A tyrosine on a helix, one turn from a pair of leucines, marks the site where a nanobody meets its target, a MerR family transcriptional regulator from Bacillota (possibly just one domain of it). Nothing here is measured: the structures are computed, and each sequence change is judged by how favorable its modelled interface looks.

Target: MTQYTSGQFAKLANATLRTIRYYDKEGLLKPSFVASNGFRFYNDNDLIKLQQILLFKYLGFSLAEIKSMNLNDVDPLTLSNALFVQKKMVEEKIG

Starting nanobody: EVQLVESGGGVVQPGGSLRLSCVASRITIRFLSMAWYRQTPGNQRDWLATISFLGNTNYADSVKGRFTVSRDNAKNTVYLQMNSLRPEDTALYYCRDLLFNYWGQGTLVTVSS

Predicted complex (target, then binder):
């Protein structure tokens, strides 16, 4: 399992380090482990969850709503179908 | 099934250029952040570049200024423009979707004199 420092993770994900730290503090996305020296590490599963969070924010969900969804347990294909339906509903309301 | 298919690899001399393509099928890339990686034998896949679903880009220091990632959502395709190629850029190049974690099978780039 590939592991990333917080800085590497932010860069890879096109997110700011401030955002990564904020999500940790809010319990929305916690590092996969914390080393004995306090360094935080994220893995590929965390990367996937971050991308889901960023997409849900783009679609207009609040952080509270995203947090209640428990994204760690959602099958990716099921999530893709749900997001497609939600996106279609938003686009129809706008258009 | 979802597939990512890379193409555009080949043999090129040092200093040369190549453009890689990654075409997605059975999934739209419109809401996907996409990334390019490369791998040499016996090593882990190395991250090279990411393009977010909003079009923002980031690069590994080893390729910044030489490689450019771009996307064409209408063609469901992500590109990697590689300029000023060096022998150490020889590798198998993969595209990856960062939302659902699909990977392509890779396209080989060989840089040799």
């Amino acid at each position: 399992m590939t592991q990333y420092t917080s800085g590497q993770f932010a860069k890879l994900a096109n997110a700011t380090l401030r955002t990564i730290r904020y999500y940790d503090k809010e319990g929305l996305l916690k590092p996969s482990f914390v080393a004995s020296n306090g360094f935080r590490f994220y893995n590929d599963n965390d990367l996937i969850k971050l991308q889901q969070i960023l997409l849900f924010k783009y679609l207009g969900f609040s952080l509270a709503e995203i947090k209640s969804m428990n994204l760690n347990d959602v099958d990716p294909l099921t999530l893709s179908n749900a997001l497609f339906v939600q996106k279609k509903m938003v686009e129809e309301k706008i258009g | 099934e979802v597939q990512l298919v890379e193409s555009g690899g080949g043999v090129v001399q040092p200093g040369g250029s190549l453009r890689l393509s990654c075409v997605a099928s059975r999934i739209t890339i419109r809401f996907l952040s996409m990334a390019w990686y490369r791998q040499t034998p016996g090593n882990q896949r190395d991250w090279l570049a990411t393009i977010s679903f909003l079009g923002n880009t980031n690069y590994a220091d080893s390729v910044k200024g030489r490689f450019t990632v771009s996307r064409d959502n209408a063609k469901n395709t992500v590109y990697l423009q590689m300029n000023s190629l060096r022998p150490e850029d020889t590798a198998l190049y993969y595209c990856r979707d960062l939302l659902f974690n699909y990977w392509g099978q890779g396209t080989l780039v060989t840089v040799s004199s």

Residues are numbered sequentially along each chain, not by an antibody scheme. Every substitution is in the nanobody, and each variant is compared with the parent, the best design so far.

What happens when Thr28 to Asn in CDR1 joins Ser52 to Phe and Phe53 to Trp in CDR2? Predicted affinity increases, and this variant becomes the parent. Phe52 keeps serine's contact with target Asn14 and adds Ala13, while Trp53 covers target Leu54, Leu55 and Tyr58 as phenylalanine did. Position 28 has no consistent partner before or after. Larger rings plausibly bury more surface, but the pose also shifts, and no single substitution can take the credit.

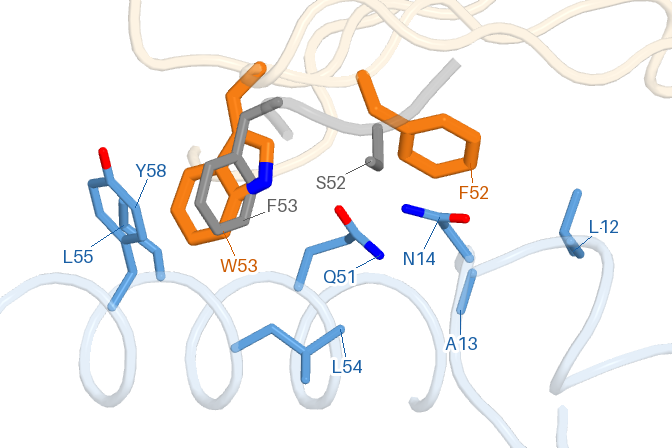
Ser52 to Phe and Phe53 to Trp near target Ala13, Asn14, Leu55 and Tyr58, with old side chains gray, new ones orange and target residues blue. Only one of the repeated predictions is pictured each time, with dashes for its possible hydrogen bonds; the text goes by what most predictions agree on, which may be fewer bonds.

How does Asn101 to Thr in CDR3 fare? It is expected to reduce affinity. Asparagine rests against target Ile48, whereas threonine only grazes Ile48 and Gln52, and the nanobody's framework Gln44 loses its hold on target Met1 and Thr2. A branch next to the backbone may suit this loop poorly.

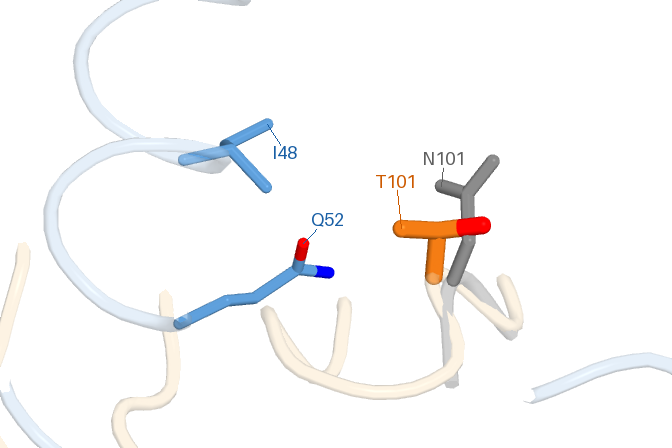
Asn101 to Thr beside target Ile48 and Gln52, with the old nanobody laid onto the new pose.

What does Phe31 to Trp do in CDR1? Predicted affinity is about the same, so the parent stays. Phenylalanine lies against target Lys87, and tryptophan also reaches Leu83 and Phe84. Those added contacts bring no evident gain.

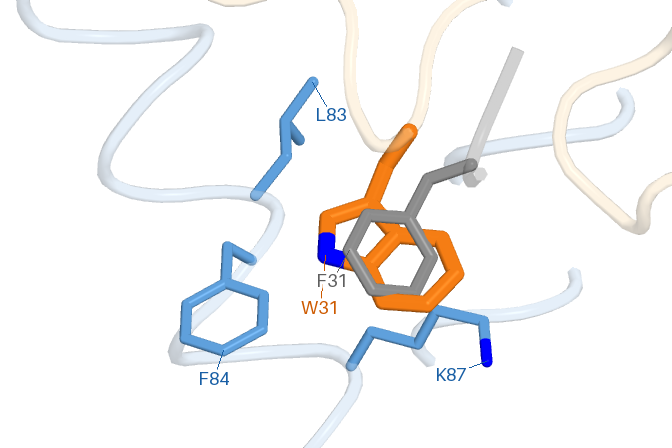
Phe31 to Trp beside target Leu83, Phe84 and Lys87.

Suppose CDR2 takes Phe52 to Pro, Trp53 to Pro and Leu54 to Phe together? Predicted affinity falls steeply. No reliable pose emerges to compare with the parent's contacts at target Ala13, Asn14, Leu54, Leu55 and Tyr58. Consecutive prolines remove the aromatic rings and restrict the backbone, a likely cause, though the substitutions are not separated.

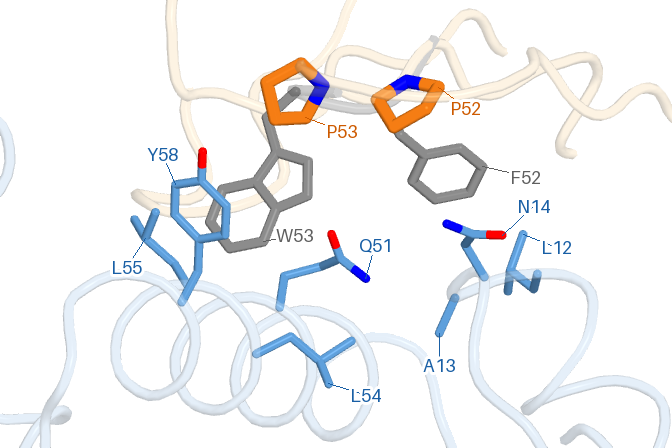
Phe52 to Pro and Trp53 to Pro, laid onto the parent's pose near target Asn14, Leu55 and Tyr58.

What about Phe31 to Leu? Predicted affinity hardly moves, and phenylalanine stays. Leucine keeps target Lys87 and adds Leu83 and Phe84, suggesting that this patch accepts a hydrophobic side chain without a ring.

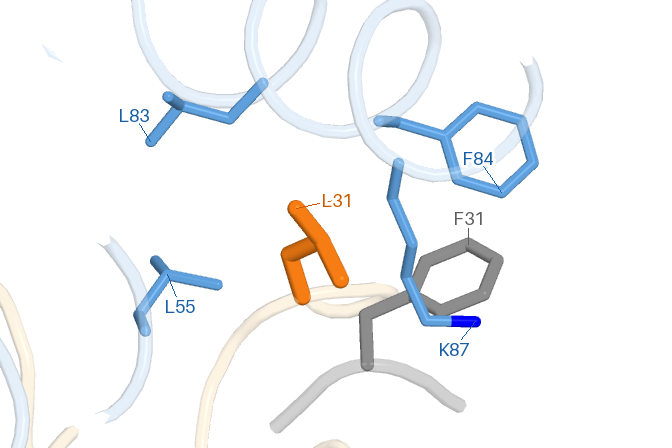
Phe31 to Leu near target Leu55, Leu83, Phe84 and Lys87.

What follows from Phe100 to Thr in CDR3? The substitution is predicted to destabilize the complex. Phenylalanine spans target Pro76 and Leu79, but threonine reaches only Pro76, and nanobody Leu98 loses target Ile48. A short, polar side chain probably covers too little of this nonpolar surface.

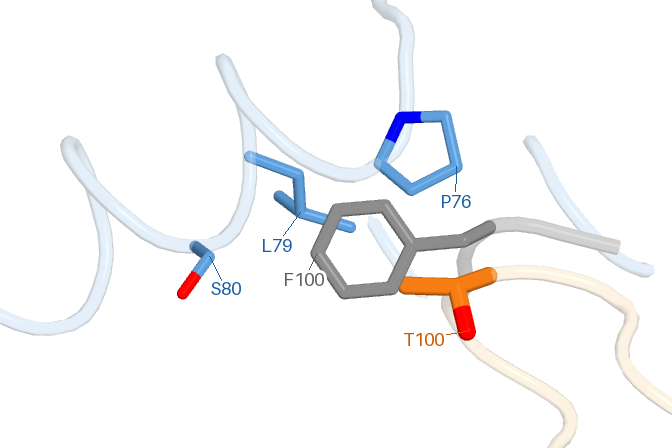
Phe100 to Thr beside target Pro76, Leu79 and Ser80.

How does the complex respond to Asn101 to Gly? Predicted affinity rises, and glycine is carried forward. It scarcely meets target Ile48, where asparagine rested, but contacts form elsewhere: nanobody Arg26 makes a backbone hydrogen bond with target Leu77, Phe31 meets target Phe84, and Arg96 bonds to target Asn45. Some others lapse, including nanobody Asn56 with target Asn14. Taken with threonine's result, this suggests that backbone freedom matters more here than side-chain contact.

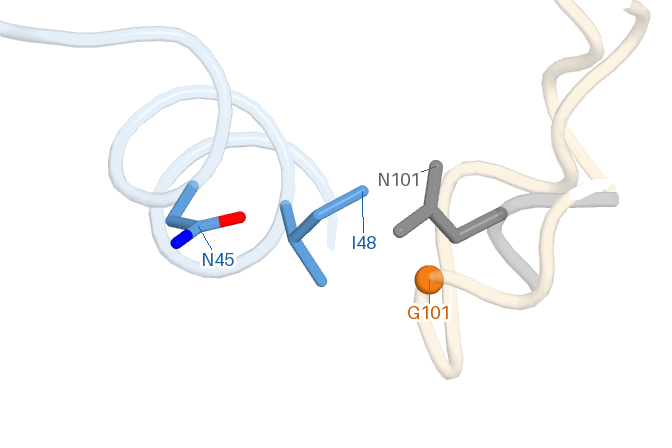
Asn101 to Gly near target Asn45 and Ile48.

Where does Phe31 to Ile lead? It is expected to enhance affinity, and this variant becomes the parent. By now phenylalanine touches target Leu55, Tyr58, Leu59, Leu83, Phe84 and Lys87. Isoleucine gives up Tyr58 and Leu59 and adds Ser80, while nanobody Trp53 trades target Leu54 for Lys87. The compact, branched shape may fit better between the helices, although leucine's neutral result came in a different parent and cannot be compared directly.

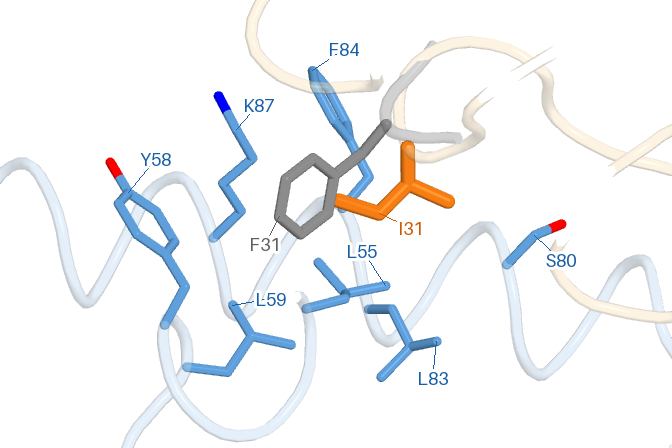
Phe31 to Ile among target Leu55, Tyr58, Ser80, Leu83, Phe84 and Lys87.

What is the effect of Leu99 to Arg in CDR3? Predicted affinity decreases sharply. Leucine lies against target Gln52 and bonds to it through its backbone. Arginine still touches and bonds to Gln52, but nanobody Arg96 loses target Ile48 and its bond to the Asp44 backbone. The nearby target surface is rich in leucines, so burying a charge there is probably costly.

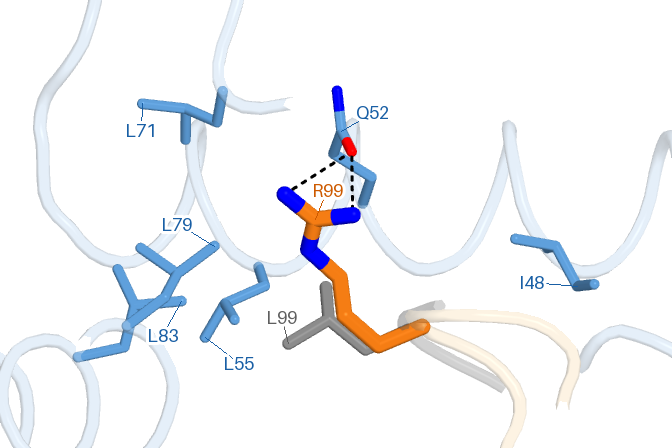
Leu99 to Arg near target Gln52, Leu55, Leu71, Leu79 and Leu83.

What if Ile27 to Glu in CDR1 accompanies Arg96 to Lys and Phe100 to Leu in CDR3? The set is predicted to destabilize the complex greatly. Glu27 loses isoleucine's light contact with target Pro76, Leu77 and Ser80. Lys96 forms a salt bridge with target Asp44 in place of arginine's hydrogen bonds to Asp44 and Asn45 and its contact with Ile48. Leu100 keeps target Leu79 but trades Pro76 for Ser80. The pose shifts and CDR1 loses its backbone bonds to target Leu77 and Ser80, leaving no way to assign blame to one substitution.

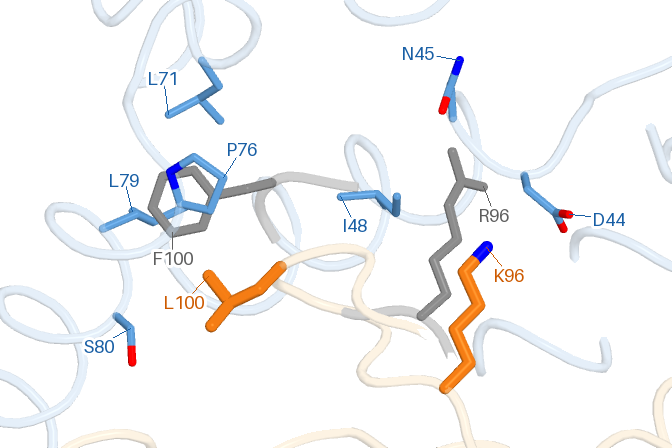
Arg96 to Lys and Phe100 to Leu near target Asp44, Asn45, Pro76 and Leu79.

What does Ile31 to Gly do? Predicted affinity falls. Isoleucine nestles among target Leu55, Ser80, Leu83, Phe84 and Lys87, while glycine merely brushes Phe84 and Lys87. Removing the side chain presumably leaves this hydrophobic patch unfilled.

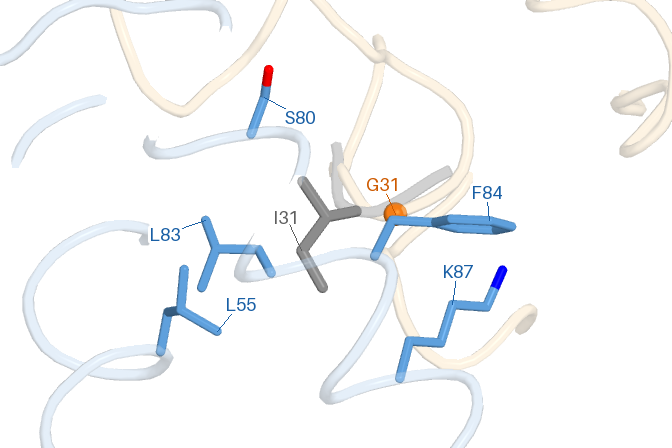
Ile31 to Gly among target Leu55, Ser80, Leu83, Phe84 and Lys87.

How does Ile27 to Trp turn out? It is expected to reduce affinity greatly. Tryptophan presses on target Ser80 and Leu83, more direct contact than isoleucine makes. Yet nanobody Val2 leaves target Pro76, and the backbone bonds from nanobody Arg26 and Asn28 to target Leu77 and Ser80 disappear. Isoleucine may serve mainly to hold CDR1 in shape.

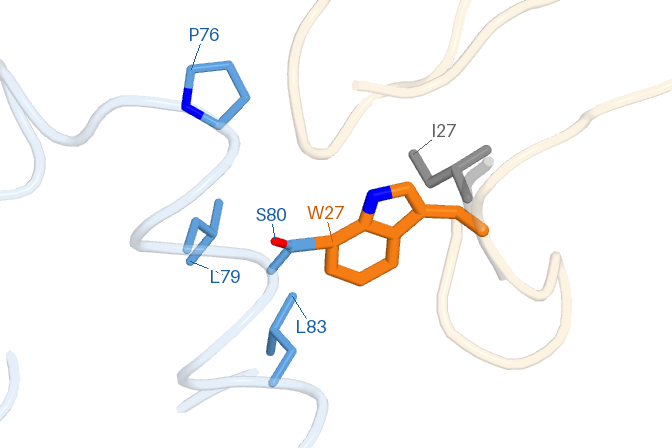
Ile27 to Trp near target Pro76, Ser80 and Leu83, with the old nanobody laid onto the new pose.

And Ile31 to Trp? Predicted affinity decreases. Tryptophan keeps target Phe84 and Lys87 but loses Leu55, Ser80 and Leu83, perhaps because it is too broad to sit as isoleucine does. This agrees with the earlier comparison, in which tryptophan only matched phenylalanine.

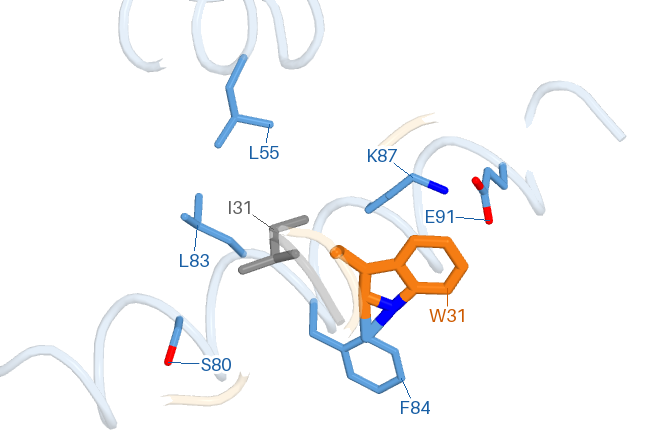
Ile31 to Trp near target Leu55, Leu83, Phe84 and Lys87.

What comes of Tyr102 to Phe in CDR3? Predicted affinity is essentially unchanged, and tyrosine stays. Either ring rests on target Pro76, so the hydroxyl appears to contribute little.

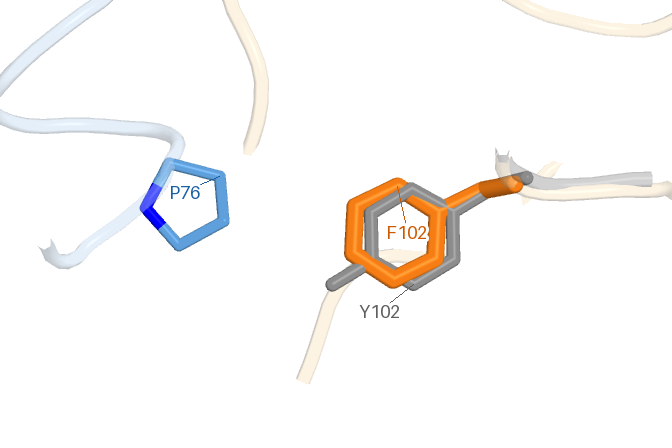
Tyr102 to Phe beside target Pro76.

What happens with Ile27 to Asp? Predicted affinity falls a long way. Aspartate has no stable target partner, and as with tryptophan, nanobody Val2, Arg26 and Asn28 lose their links to target Pro76, Leu77 and Ser80. That a small acid and a large ring do similar damage supports the idea that isoleucine positions the loop.

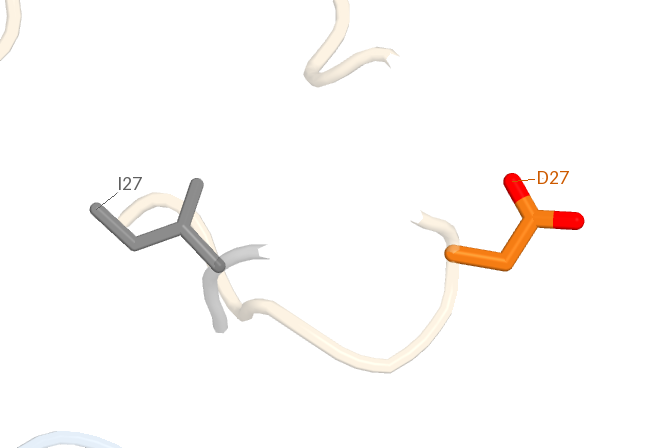
Ile27 to Asp, with the old nanobody laid onto the new pose and no target residue close enough to be drawn.

What if Arg26 to Tyr, Phe52 to Asn and Leu99 to Ala change all three CDRs at once? The combination is predicted to destabilize the complex. Tyr26 only skims target Pro76 and Leu77, without arginine's backbone bond. Asn52 loses phenylalanine's contacts with target Ala13, Asn14 and Gln51. Ala99 keeps the backbone bond to target Gln52 but no longer lies against it. Any of these losses could contribute.

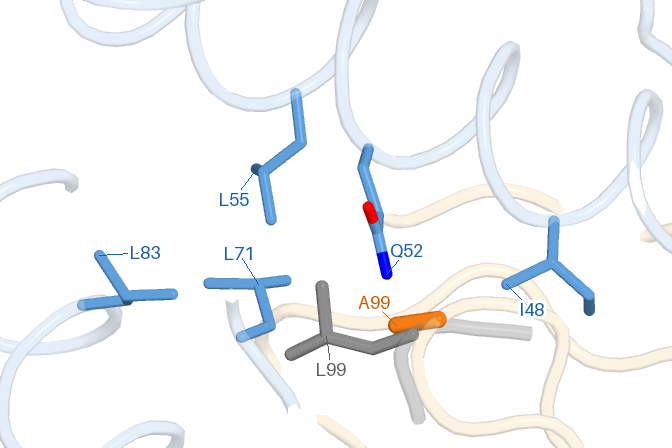
Leu99 to Ala near target Ile48, Gln52 and Leu55.

How do Ile27 to Asp, Ile31 to Glu and Ser33 to Arg behave together in CDR1? Predicted affinity decreases drastically. The pose is too uncertain to say what replaces the old contacts, including serine's with target Gln51. Charges replace both isoleucines, one of which faces a hydrophobic patch, but Asp27 is already very costly alone, so the others' share is unclear.

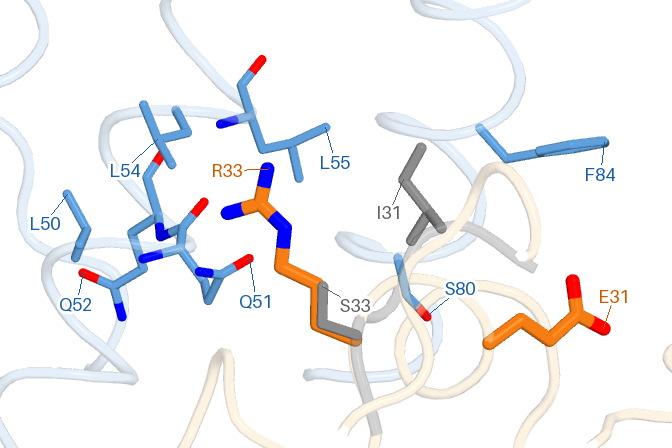
Ile31 to Glu and Ser33 to Arg, laid onto the parent's pose near target Gln51, Leu55 and Phe84.

What does Ser33 to Arg do on its own? It is expected to reduce affinity severely. Like serine, arginine touches and hydrogen bonds to target Gln51, and it adds target Leu54 and a bond to the Ala13 backbone. However, the framework contacts rearrange, with nanobody Tyr37 moving from target Asp44 to Tyr4. The long, charged side chain probably crowds a space suited to serine.

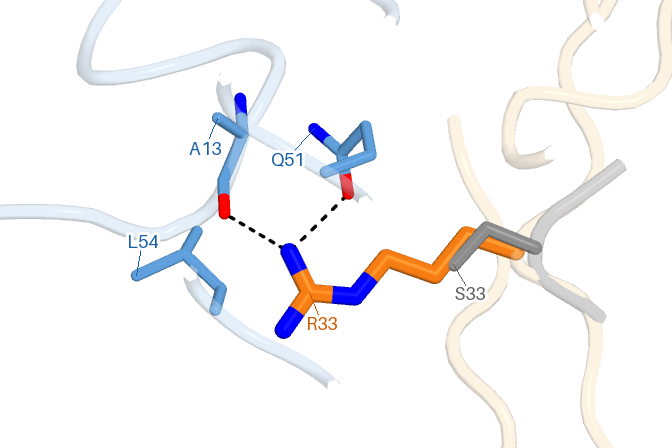
Ser33 to Arg beside target Ala13, Gln51 and Leu54.

The best design carries Thr28 to Asn, Phe31 to Ile, Ser52 to Phe, Phe53 to Trp and Asn101 to Gly. Its interface is confidently modelled, and its predicted affinity is far above the starting nanobody's.

Final nanobody: EVQLVESGGGVVQPGGSLRLSCVASRINIRILSMAWYRQTPGNQRDWLATIFWLGNTNYADSVKGRFTVSRDNAKNTVYLQMNSLRPEDTALYYCRDLLFGYWGQGTLVTVSS

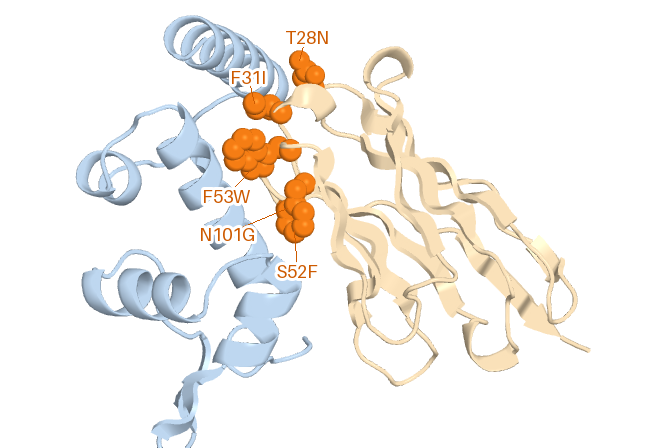
The whole final complex, with the target pale blue, the nanobody pale orange and side chains that differ from the start as orange spheres.

For this target, the predictions favor a compact hydrophobe, isoleucine, at nanobody position 31 against target Leu55, Leu83 and Phe84. Aromatics at 52 and 53, tested only alongside other changes, cover the surface from target Ala13 to Tyr58. In CDR3, the predictions favor Leu99 beside target Gln52, Phe100 over target Pro76 and Leu79, flexible Gly101, and either tyrosine or phenylalanine at 102. Nanobody Ser33 and Arg96 supply hydrogen bonds to target Gln51, Asp44 and Asn45, while Ile27 appears to support CDR1's backbone bonds to target Leu77 and Ser80.

The predictions disfavor acids or tryptophan at 27, glycine or tryptophan in place of Ile31, arginine at 33 or 99, threonine at 100 or 101, and probably paired prolines in CDR2. Extra contacts from one side chain are no assurance of higher predicted affinity, especially when they come at the expense of contacts elsewhere.